The target is a type II toxin-antitoxin system PemK/MazF family toxin from Piscibacillus salipiscarius: MKSKSEFDVKRGMILLANLKGLLTSKYGTLKPVLVIQNDKGNKHSPCTIVVVSNGEKDKRGFFVWDFDLVFTIDKKRLQSFIGYILSDELWKIQDTLNQSLISVKQS

The starting binder is a nanobody (VHH), numbered sequentially along its chain: EVQLVESGGGLVQPGGSLRLSCAASGSGFRVVSSAWYRQAPGKGRELVAGINRDGSTFYADSVKGRFTISRDNAKNTLYLQMNSLRPEDTAVYYCAFVVRPLSSGDWRLYWGQGTLVTVSS

Co-folded model of the target and the binder:
């Protein structure tokens, strides 16, 4: 019987997610994800937006986020709580995502 | 391999208290985080409280101020102190541990079998 978890999903949560079918590699399907969707969207949608980590940490002990792996996922994929990202790190991630998603002509 | 055993559930009157325990056994892994979930009849399993490796905690809005999650790292035991219990807290409570093998490998999630909490007059 599949276990299903209901989360009060909040921006900045780090959760274990089942990414089966979203990754084509031979990697495992359970990965830590960071919720990056605003909380108004999180409250009113069956889906949320996440950034994936391979589970590795940098020398400061923070998860390394793979900004090539940004997904809108069904909340049913969320399996368990891992933690919260620090607010300082969240703004850095937001800035990195803006650079990745917006082509900006440099002067 | 990790095995989780919950205990501490039971029947309690509204306003009462219970303390749940979840003992983890096994070796060859590092606990990344752990959490308590509950499932009321006819509902999905919901996150109640969580605690990560660095000690930071999360609580569902419905239990803030009444429930306290804690752990004993030496015993690999997770606790949930439940105070001011209400009939709507009636559920089967499950613990869950997110672990990483000490060798490289996939992240793993382990569940306990659950302990029933009934809040009724």
């Amino acid at each position: 019987m599949k276990s299903k978890s209901e989360f009060d999903v909040k921006r900045g949560m780090i959760l274990l997610a089942n990414l089966k079918g979203l990754l084509t590699s031979k990697y495992g399907t359970l990965k830590p994800v960071l919720v990056i969707q605003n909380d108004k969207g999180n409250k009113h949608s069956p889906c949320t937006i996440v950034v994936v980590s391979n589970g590795e940490k940098d020398k400061r002990g923070f998860f390394v986020w793979d900004f090539d792996l940004v997904f809108t996922i069904d909340k049913k994929r969320l399996q368990s709580f891992i933690g919260y990202i620090l607010s300082d790190e969240l703004w850095k991630i937001q800035d990195t995502l803006n650079q990745s998603l917006i082509s900006v002509k440099q002067s | 391999e990790v095995q989780l055993v919950e205990s501490g559930g039971g029947l309690v009157q509204p306003g009462g208290s219970l303390r749940l325990s979840c003992a983890a056994s096994g070796s060859g892994f590092r606990v990344v985080s752990s959490a308590w979930y509950r499932q009321a009849p006819g509902k999905g399993r919901e996150l109640v409280a969580g605690i990560n490796r660095d000690g930071s905690t999360f609580y569902a809005d419905s239990v803030k101020g009444r429930f306290t999650i804690s752990r004993d790292n030496a015993k690999n035991t997770l606790y949930l102190q439940m105070n001011s219990l209400r009939p709507e807290d009636t559920a089967v409570y499950y613990c869950a541990f997110v672990v990483r093998p000490l060798s490289s490998g996939d992240w793993r999630l382990y569940w306990g079998q659950g302990t029933l909490v009934t809040v009724s007059s």

The site on the toxin centers on a strand running from Gln79 to Tyr84, along with the strand residues Leu16, Leu30 and Pro32. Loops contribute Glu6 and Phe7, the stretch from Asn54 to Lys57, and Phe63. The nanobody meets this surface with its three CDR loops and part of its framework.

Every structure and binding effect described here is computed, not measured. Each candidate adds one or two mutations to the best design so far, the incumbent, and is compared with it.

N52L/F58V, both in CDR2, is likely a setback. In the starting binder, Asn52 rests against the target's Gly83, and Phe58 lies on Met13, Phe81 and Tyr84. The candidate cannot be placed reliably, so its contacts are unknown. Valine may be too small to cover that hydrophobic patch, though either mutation could be responsible.

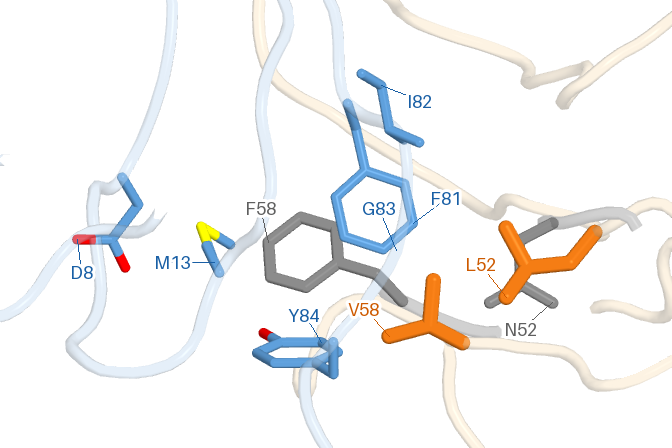
N52L/F58V near the target's Met13, Phe81, Gly83 and Tyr84, with old side chains gray, new ones orange and target residues blue. Dashes in these pictures mark polar contacts in a single prediction; the text counts only contacts that most of the models share.

Should N52D/W107F be made, recognition of the target is predicted to improve. In CDR3, the binder's Trp107 covers the target's Leu16, Pro32, Gly55, Phe63 and Ile82, and the smaller phenylalanine keeps all but Ile82. Asp52 gives up the contact with Gly83 and only brushes Ile82. These contacts don't explain the gain, and neither mutation can claim it alone. The pair becomes part of the incumbent.

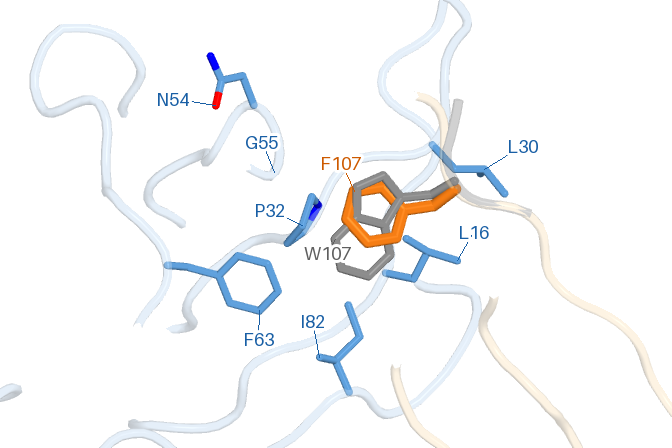
W107F among the target's Leu16, Pro32, Gly55, Phe63 and Ile82.

As far as predicted binding goes, S33D/R53L is highly detrimental, and no dependable pose emerges. The binder's Ser33, in CDR1, hydrogen bonds to the backbone of the target's Phe81 and sits against Ile82, a spot where a charge could be costly to bury. Leu53 removes a positive charge from CDR2 near the target's Lys57, which ought to help, so suspicion falls on the aspartate.

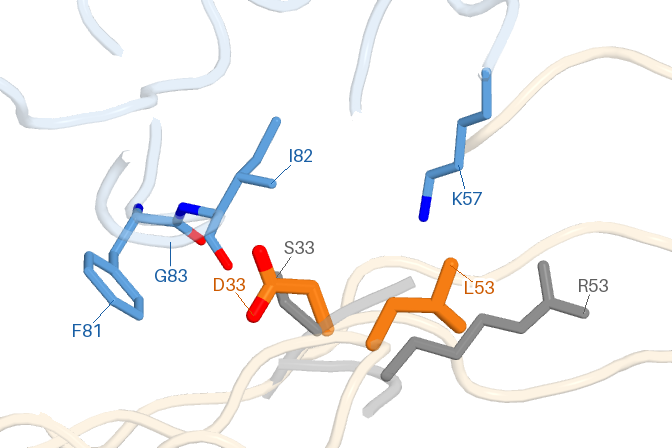
S33D/R53L overlaid on the incumbent's pose, near the target's Lys57, Phe81 and Ile82.

Following F107I/L109I, modelled binding is sharply reduced. Besides the ring at 107, this alters CDR3's Leu109, which lies against the target's Gln79 and Ser80. Isoleucine is hydrophobic too, but it branches next to the backbone and may fit these surfaces poorly. With no trustworthy pose, that remains a guess.

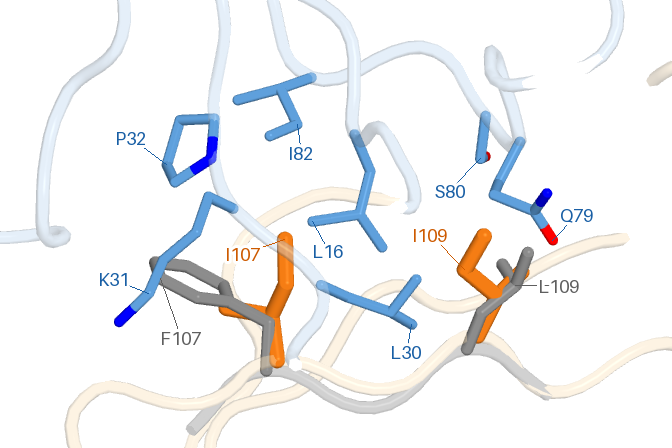
F107I/L109I overlaid on the incumbent's pose, near the target's Leu16, Pro32, Gln79 and Ser80.

S33V/F58R is likely a major setback, and the binder's position becomes uncertain. Valine lacks the hydroxyl that Ser33 offers the target's Phe81 backbone. Arginine puts a flexible, charged chain where Phe58 meets the target's Phe81 and Tyr84 rings. Either loss could be enough.

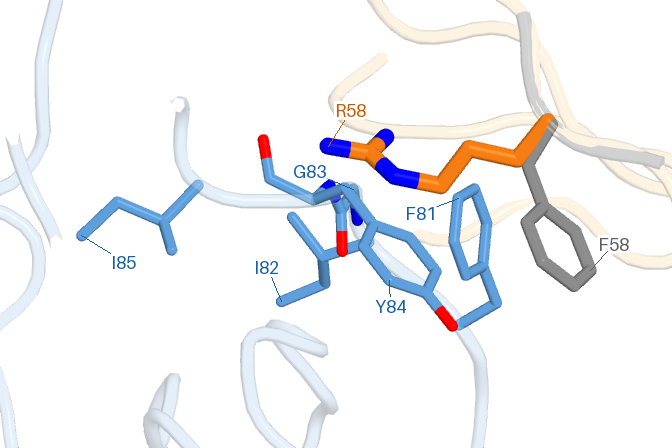
F58R overlaid on the incumbent's pose, beside the target's Phe81 and Tyr84.

Should S33T/L109K be made, recognition is expected to deteriorate badly. Threonine keeps the hydroxyl of Ser33 but adds a methyl group that may crowd the target's Ile82. Lysine brings a charge to Leu109's place against Gln79 and Ser80. No reliable complex is available to show which matters more.

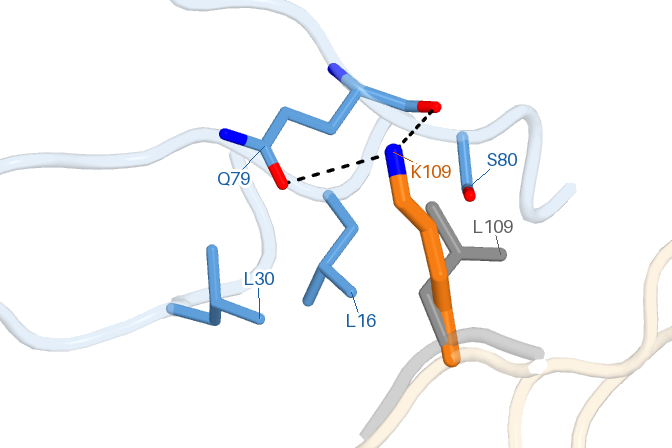
L109K with the target's Leu16, Gln79 and Ser80.

For modelled binding, G50D/D106E is very harmful and leaves the pose unresolved. The binder's Gly50 in CDR2 just grazes the target's Phe81, so a side chain there could run into the ring. In CDR3, Asp106 forms a salt bridge with the target's Lys31, and glutamate keeps the charge while changing the reach.

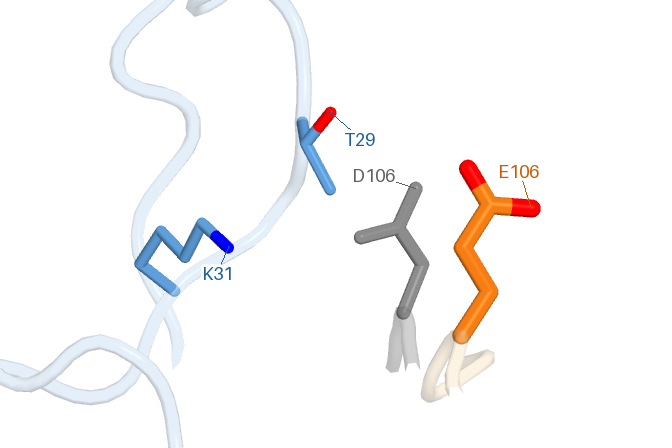
D106E overlaid on the incumbent's pose, near the target's Thr29 and Lys31.

Following S33L, predicted binding falls steeply, and the binder has no well-defined placement. This time Ser33 changes alone. Leucine might seem a good partner for the target's Ile82, but it is bulkier and cannot replace the hydrogen bond to the Phe81 backbone. Together with the aspartate, valine and threonine candidates, this suggests the position needs both a hydroxyl and a very small side chain.

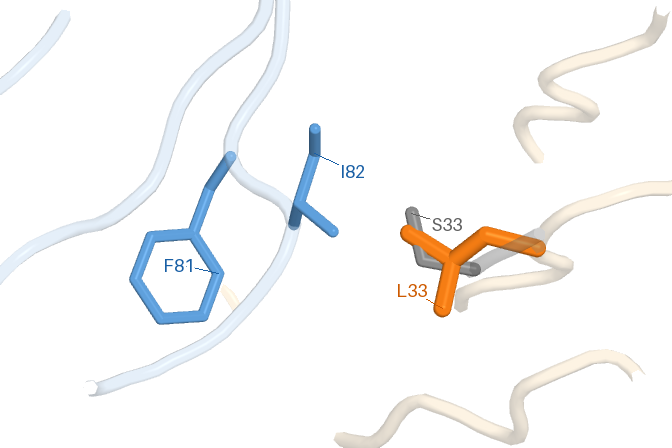
S33L beside the target's Phe81 and Ile82.

G50Y/D52V is likely a large step backward. The binder's Gly50 and Asp52 make only glancing contact with the target's Phe81 and Ile82, respectively, and the candidate yields no credible pose. Light contact need not mean spare room: tyrosine, like aspartate earlier, may not fit at 50. The valine's share is unknown.

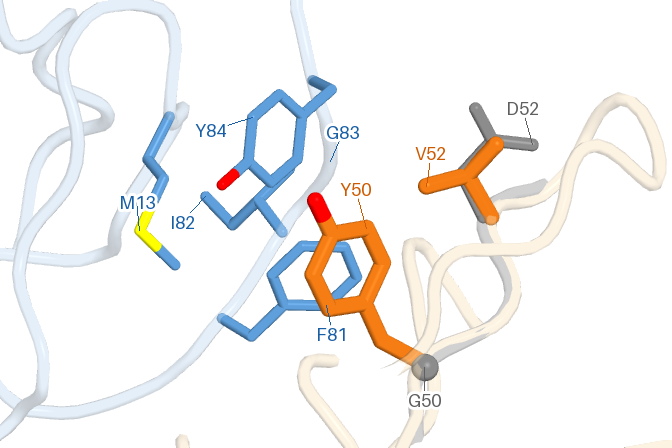
G50Y/D52V overlaid on the incumbent's pose, along the target's Phe81 to Tyr84.

Should A96Y/D106N be made, predicted recognition becomes much poorer, with no settled pose. Ala96, at the base of CDR3, only skims the target's Ser80, and a tyrosine could collide with that strand. Asn106 also removes the charge that pairs with the target's Lys31. The two effects cannot be separated.

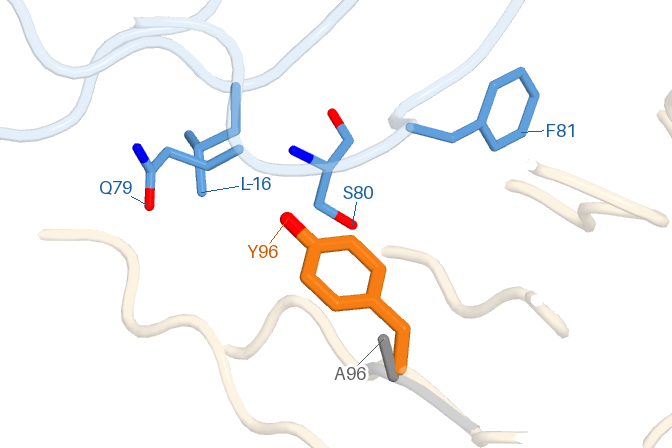
A96Y overlaid on the incumbent's pose, near the target's Gln79, Ser80 and Phe81.

As far as computed binding goes, R100Q/F107I is detrimental. In CDR3, Arg100 hydrogen bonds to the backbone of the target's Gly55, whereas the shorter glutamine only brushes Gly55 and Lys57. Ile107 retains the target's Pro32 and Phe63 but loses Leu16 and Gly55. The pose shifts, the binder's Val98 leaves Leu16, and Leu109 trades Gln79 for Leu16. CDR3 appears to have a looser hold overall.

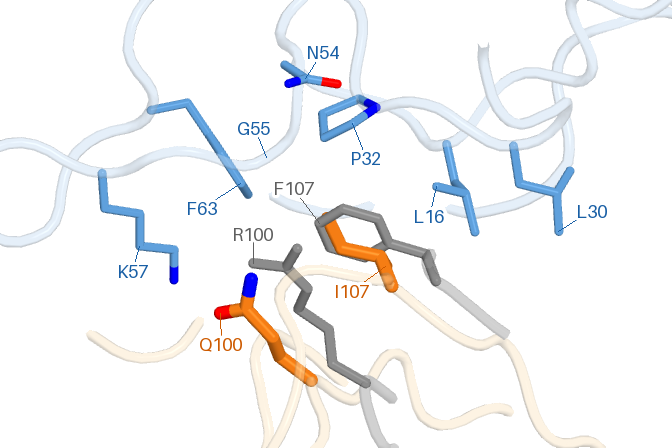
R100Q/F107I with the target's Leu16, Pro32, Gly55, Lys57 and Phe63.

Following R53E, predicted binding is enhanced. The binder's Arg53 holds a positive charge near the target's Lys57, and glutamate turns that repulsion into a salt bridge. Phe107 loses its contact with the target's Phe63, but the charge pairing seems to outweigh this. As the only mutation, R53E earns the credit, and it joins the incumbent.

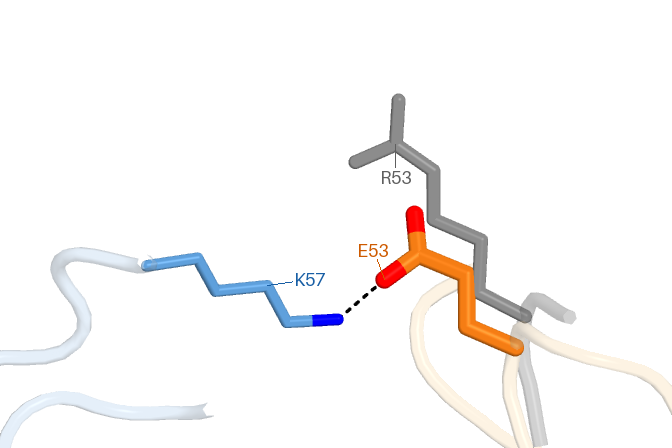
R53E beside the target's Lys57.

S104T/L109E is likely a severe setback. Position 104 in CDR3 has no consistent target contact as serine or threonine. Glu109 replaces leucine's packing with hydrogen bonds to the target's Gln79 and Ser80, and also touches Leu16. But the pose shifts, the framework's Tyr37 loses its hydrogen bond to Ser80, and Val98 comes off Leu16. The new bonds apparently fail to make up for the ones and the packing they displace.

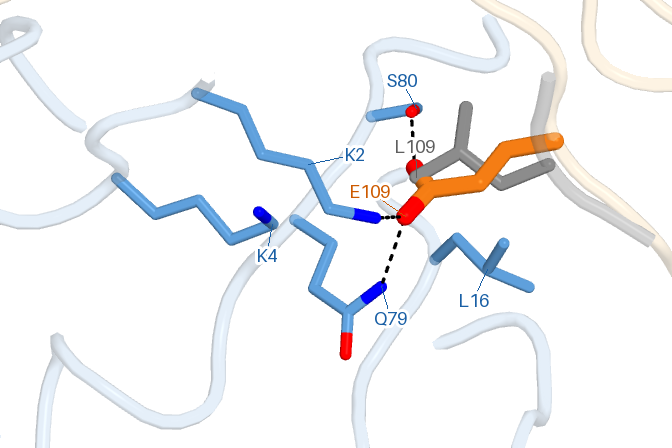
L109E with the target's Leu16, Gln79 and Ser80.

Should F107V be made, recognition is predicted to deteriorate greatly, and the complex can no longer be modelled with confidence. The incumbent's Phe107 spans the target's Leu16, Pro32 and Gly55, and valine is probably too short to do so. This lone mutation agrees with both isoleucine candidates in suggesting that the site prefers a broad aromatic side chain.

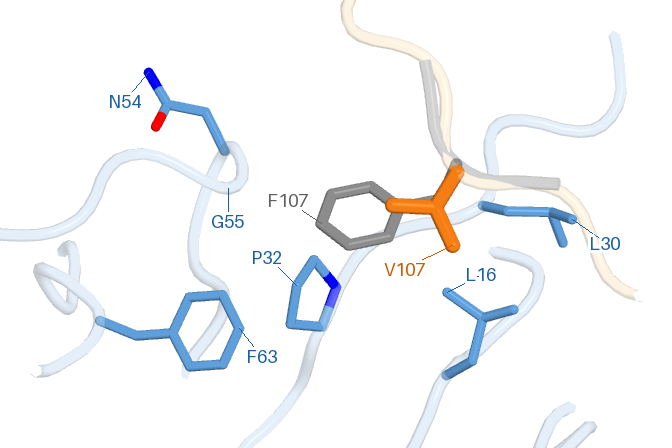
F107V overlaid on the incumbent's pose, near the target's Leu16, Pro32 and Gly55.

In terms of predicted binding, S34Q/P101D is beneficial. Gln34 in CDR1 grazes the target's Phe81 just as serine does, and CDR3's position 101 makes no lasting contact before or after. Elsewhere, the binder's Val98 gains packing against the target's Ile82. The mutations may help by adjusting the loops, but their own contacts don't account for the result. Both are carried forward.

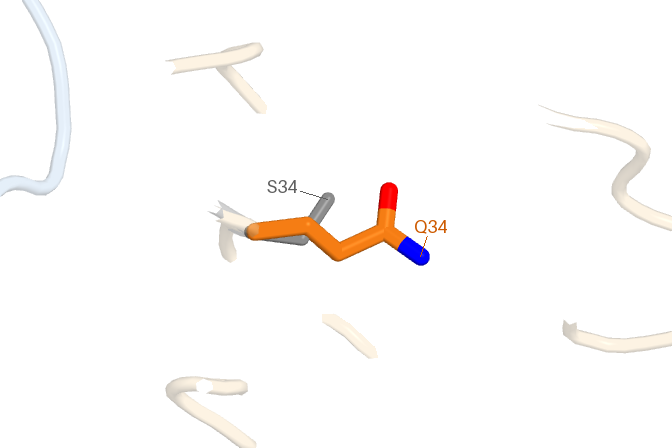
S34Q, with no target residue close enough to be drawn.

Following V32R/Q34I, both in CDR1, computed binding is greatly reduced. Val32 lightly touches the target's Ile82, while Arg32 brings a positive charge near Lys57. Ile34 loses the faint contact with the target's Phe81, and the pose shifts. Repulsion like that relieved by R53E is a plausible cause, though the isoleucine may contribute.

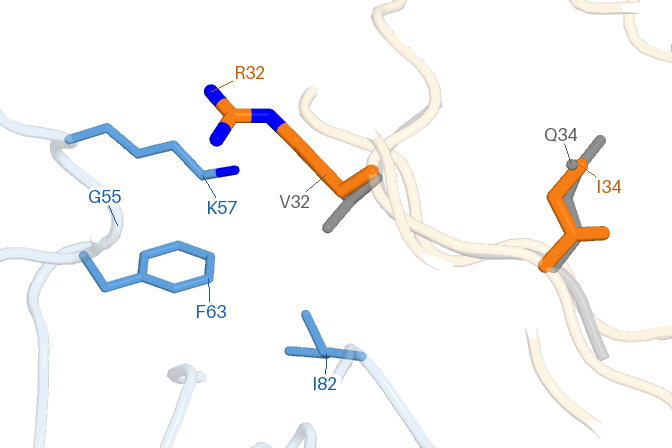
V32R/Q34I with the target's Gly55, Lys57, Phe63 and Ile82.

D52R is likely a setback. The binder's Asp52 now skims the target's Phe81, Ile82 and Gly83, whereas arginine presses against Ile82 and Gly83 and hydrogen bonds to the Tyr84 backbone. The binder's Gln39 also gains a hydrogen bond to the target's Ser3, and Phe107 reaches Leu30. These added contacts don't explain the decline, a reminder that a busier interface need not be a better one.

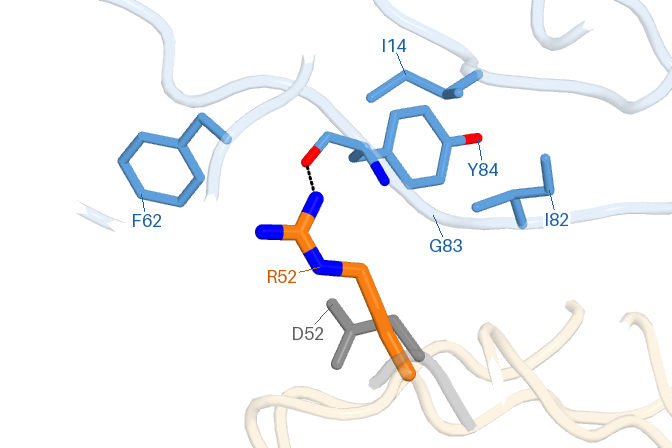
D52R beside the target's Ile82, Gly83 and Tyr84.

The best design overall carries S34Q/N52D/R53E/P101D/W107F. It is predicted to bind far better than the start, and its interface is modelled with confidence: EVQLVESGGGLVQPGGSLRLSCAASGSGFRVVSQAWYRQAPGKGRELVAGIDEDGSTFYADSVKGRFTISRDNAKNTLYLQMNSLRPEDTAVYYCAFVVRDLSSGDFRLYWGQGTLVTVSS

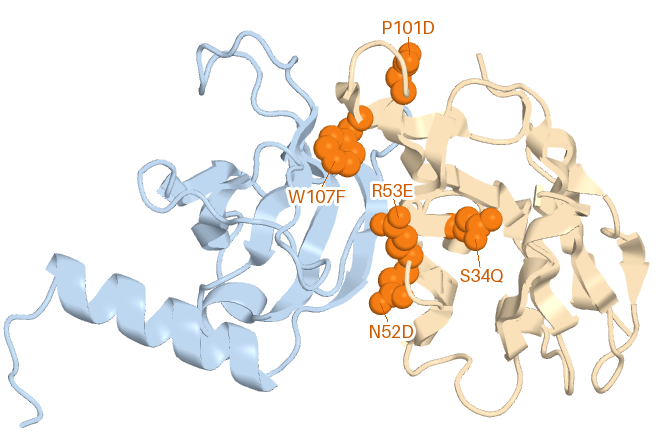
The final complex, with the target pale blue, the binder pale orange and side chains that differ from the start as orange spheres.

The predictions favor a binder that fits closely along the target's Gln79 to Tyr84 strand. That means a small serine at 33 to bond with the Phe81 backbone, an aromatic Phe58 against Phe81 and Tyr84, and an uncharged Leu109 on Gln79 and Ser80. Framework residues that are never mutated here also carry the interface: Tyr37 bonds to Ser80 and Phe81, Leu47 rests on Phe7 and Phe81, and Arg45 pairs backbone to backbone with Glu6.

In CDR3, they favor an aromatic ring at 107 over the target's Leu16, Pro32 and Gly55, a hydrophobic Val98 against Leu16 and Ile82, and Arg100 reaching the Gly55 backbone. Opposite the target's Lys57, they favor an acidic residue at 53.

They argue against enlarging Ser33, shrinking 107 to an aliphatic side chain, putting arginine at 52, or placing positive charge near the target's Lys57. More tentatively, since the evidence comes from paired mutations, they also discourage bulk at 50 and 96, charge at 109, and replacing Phe58 or Asp106.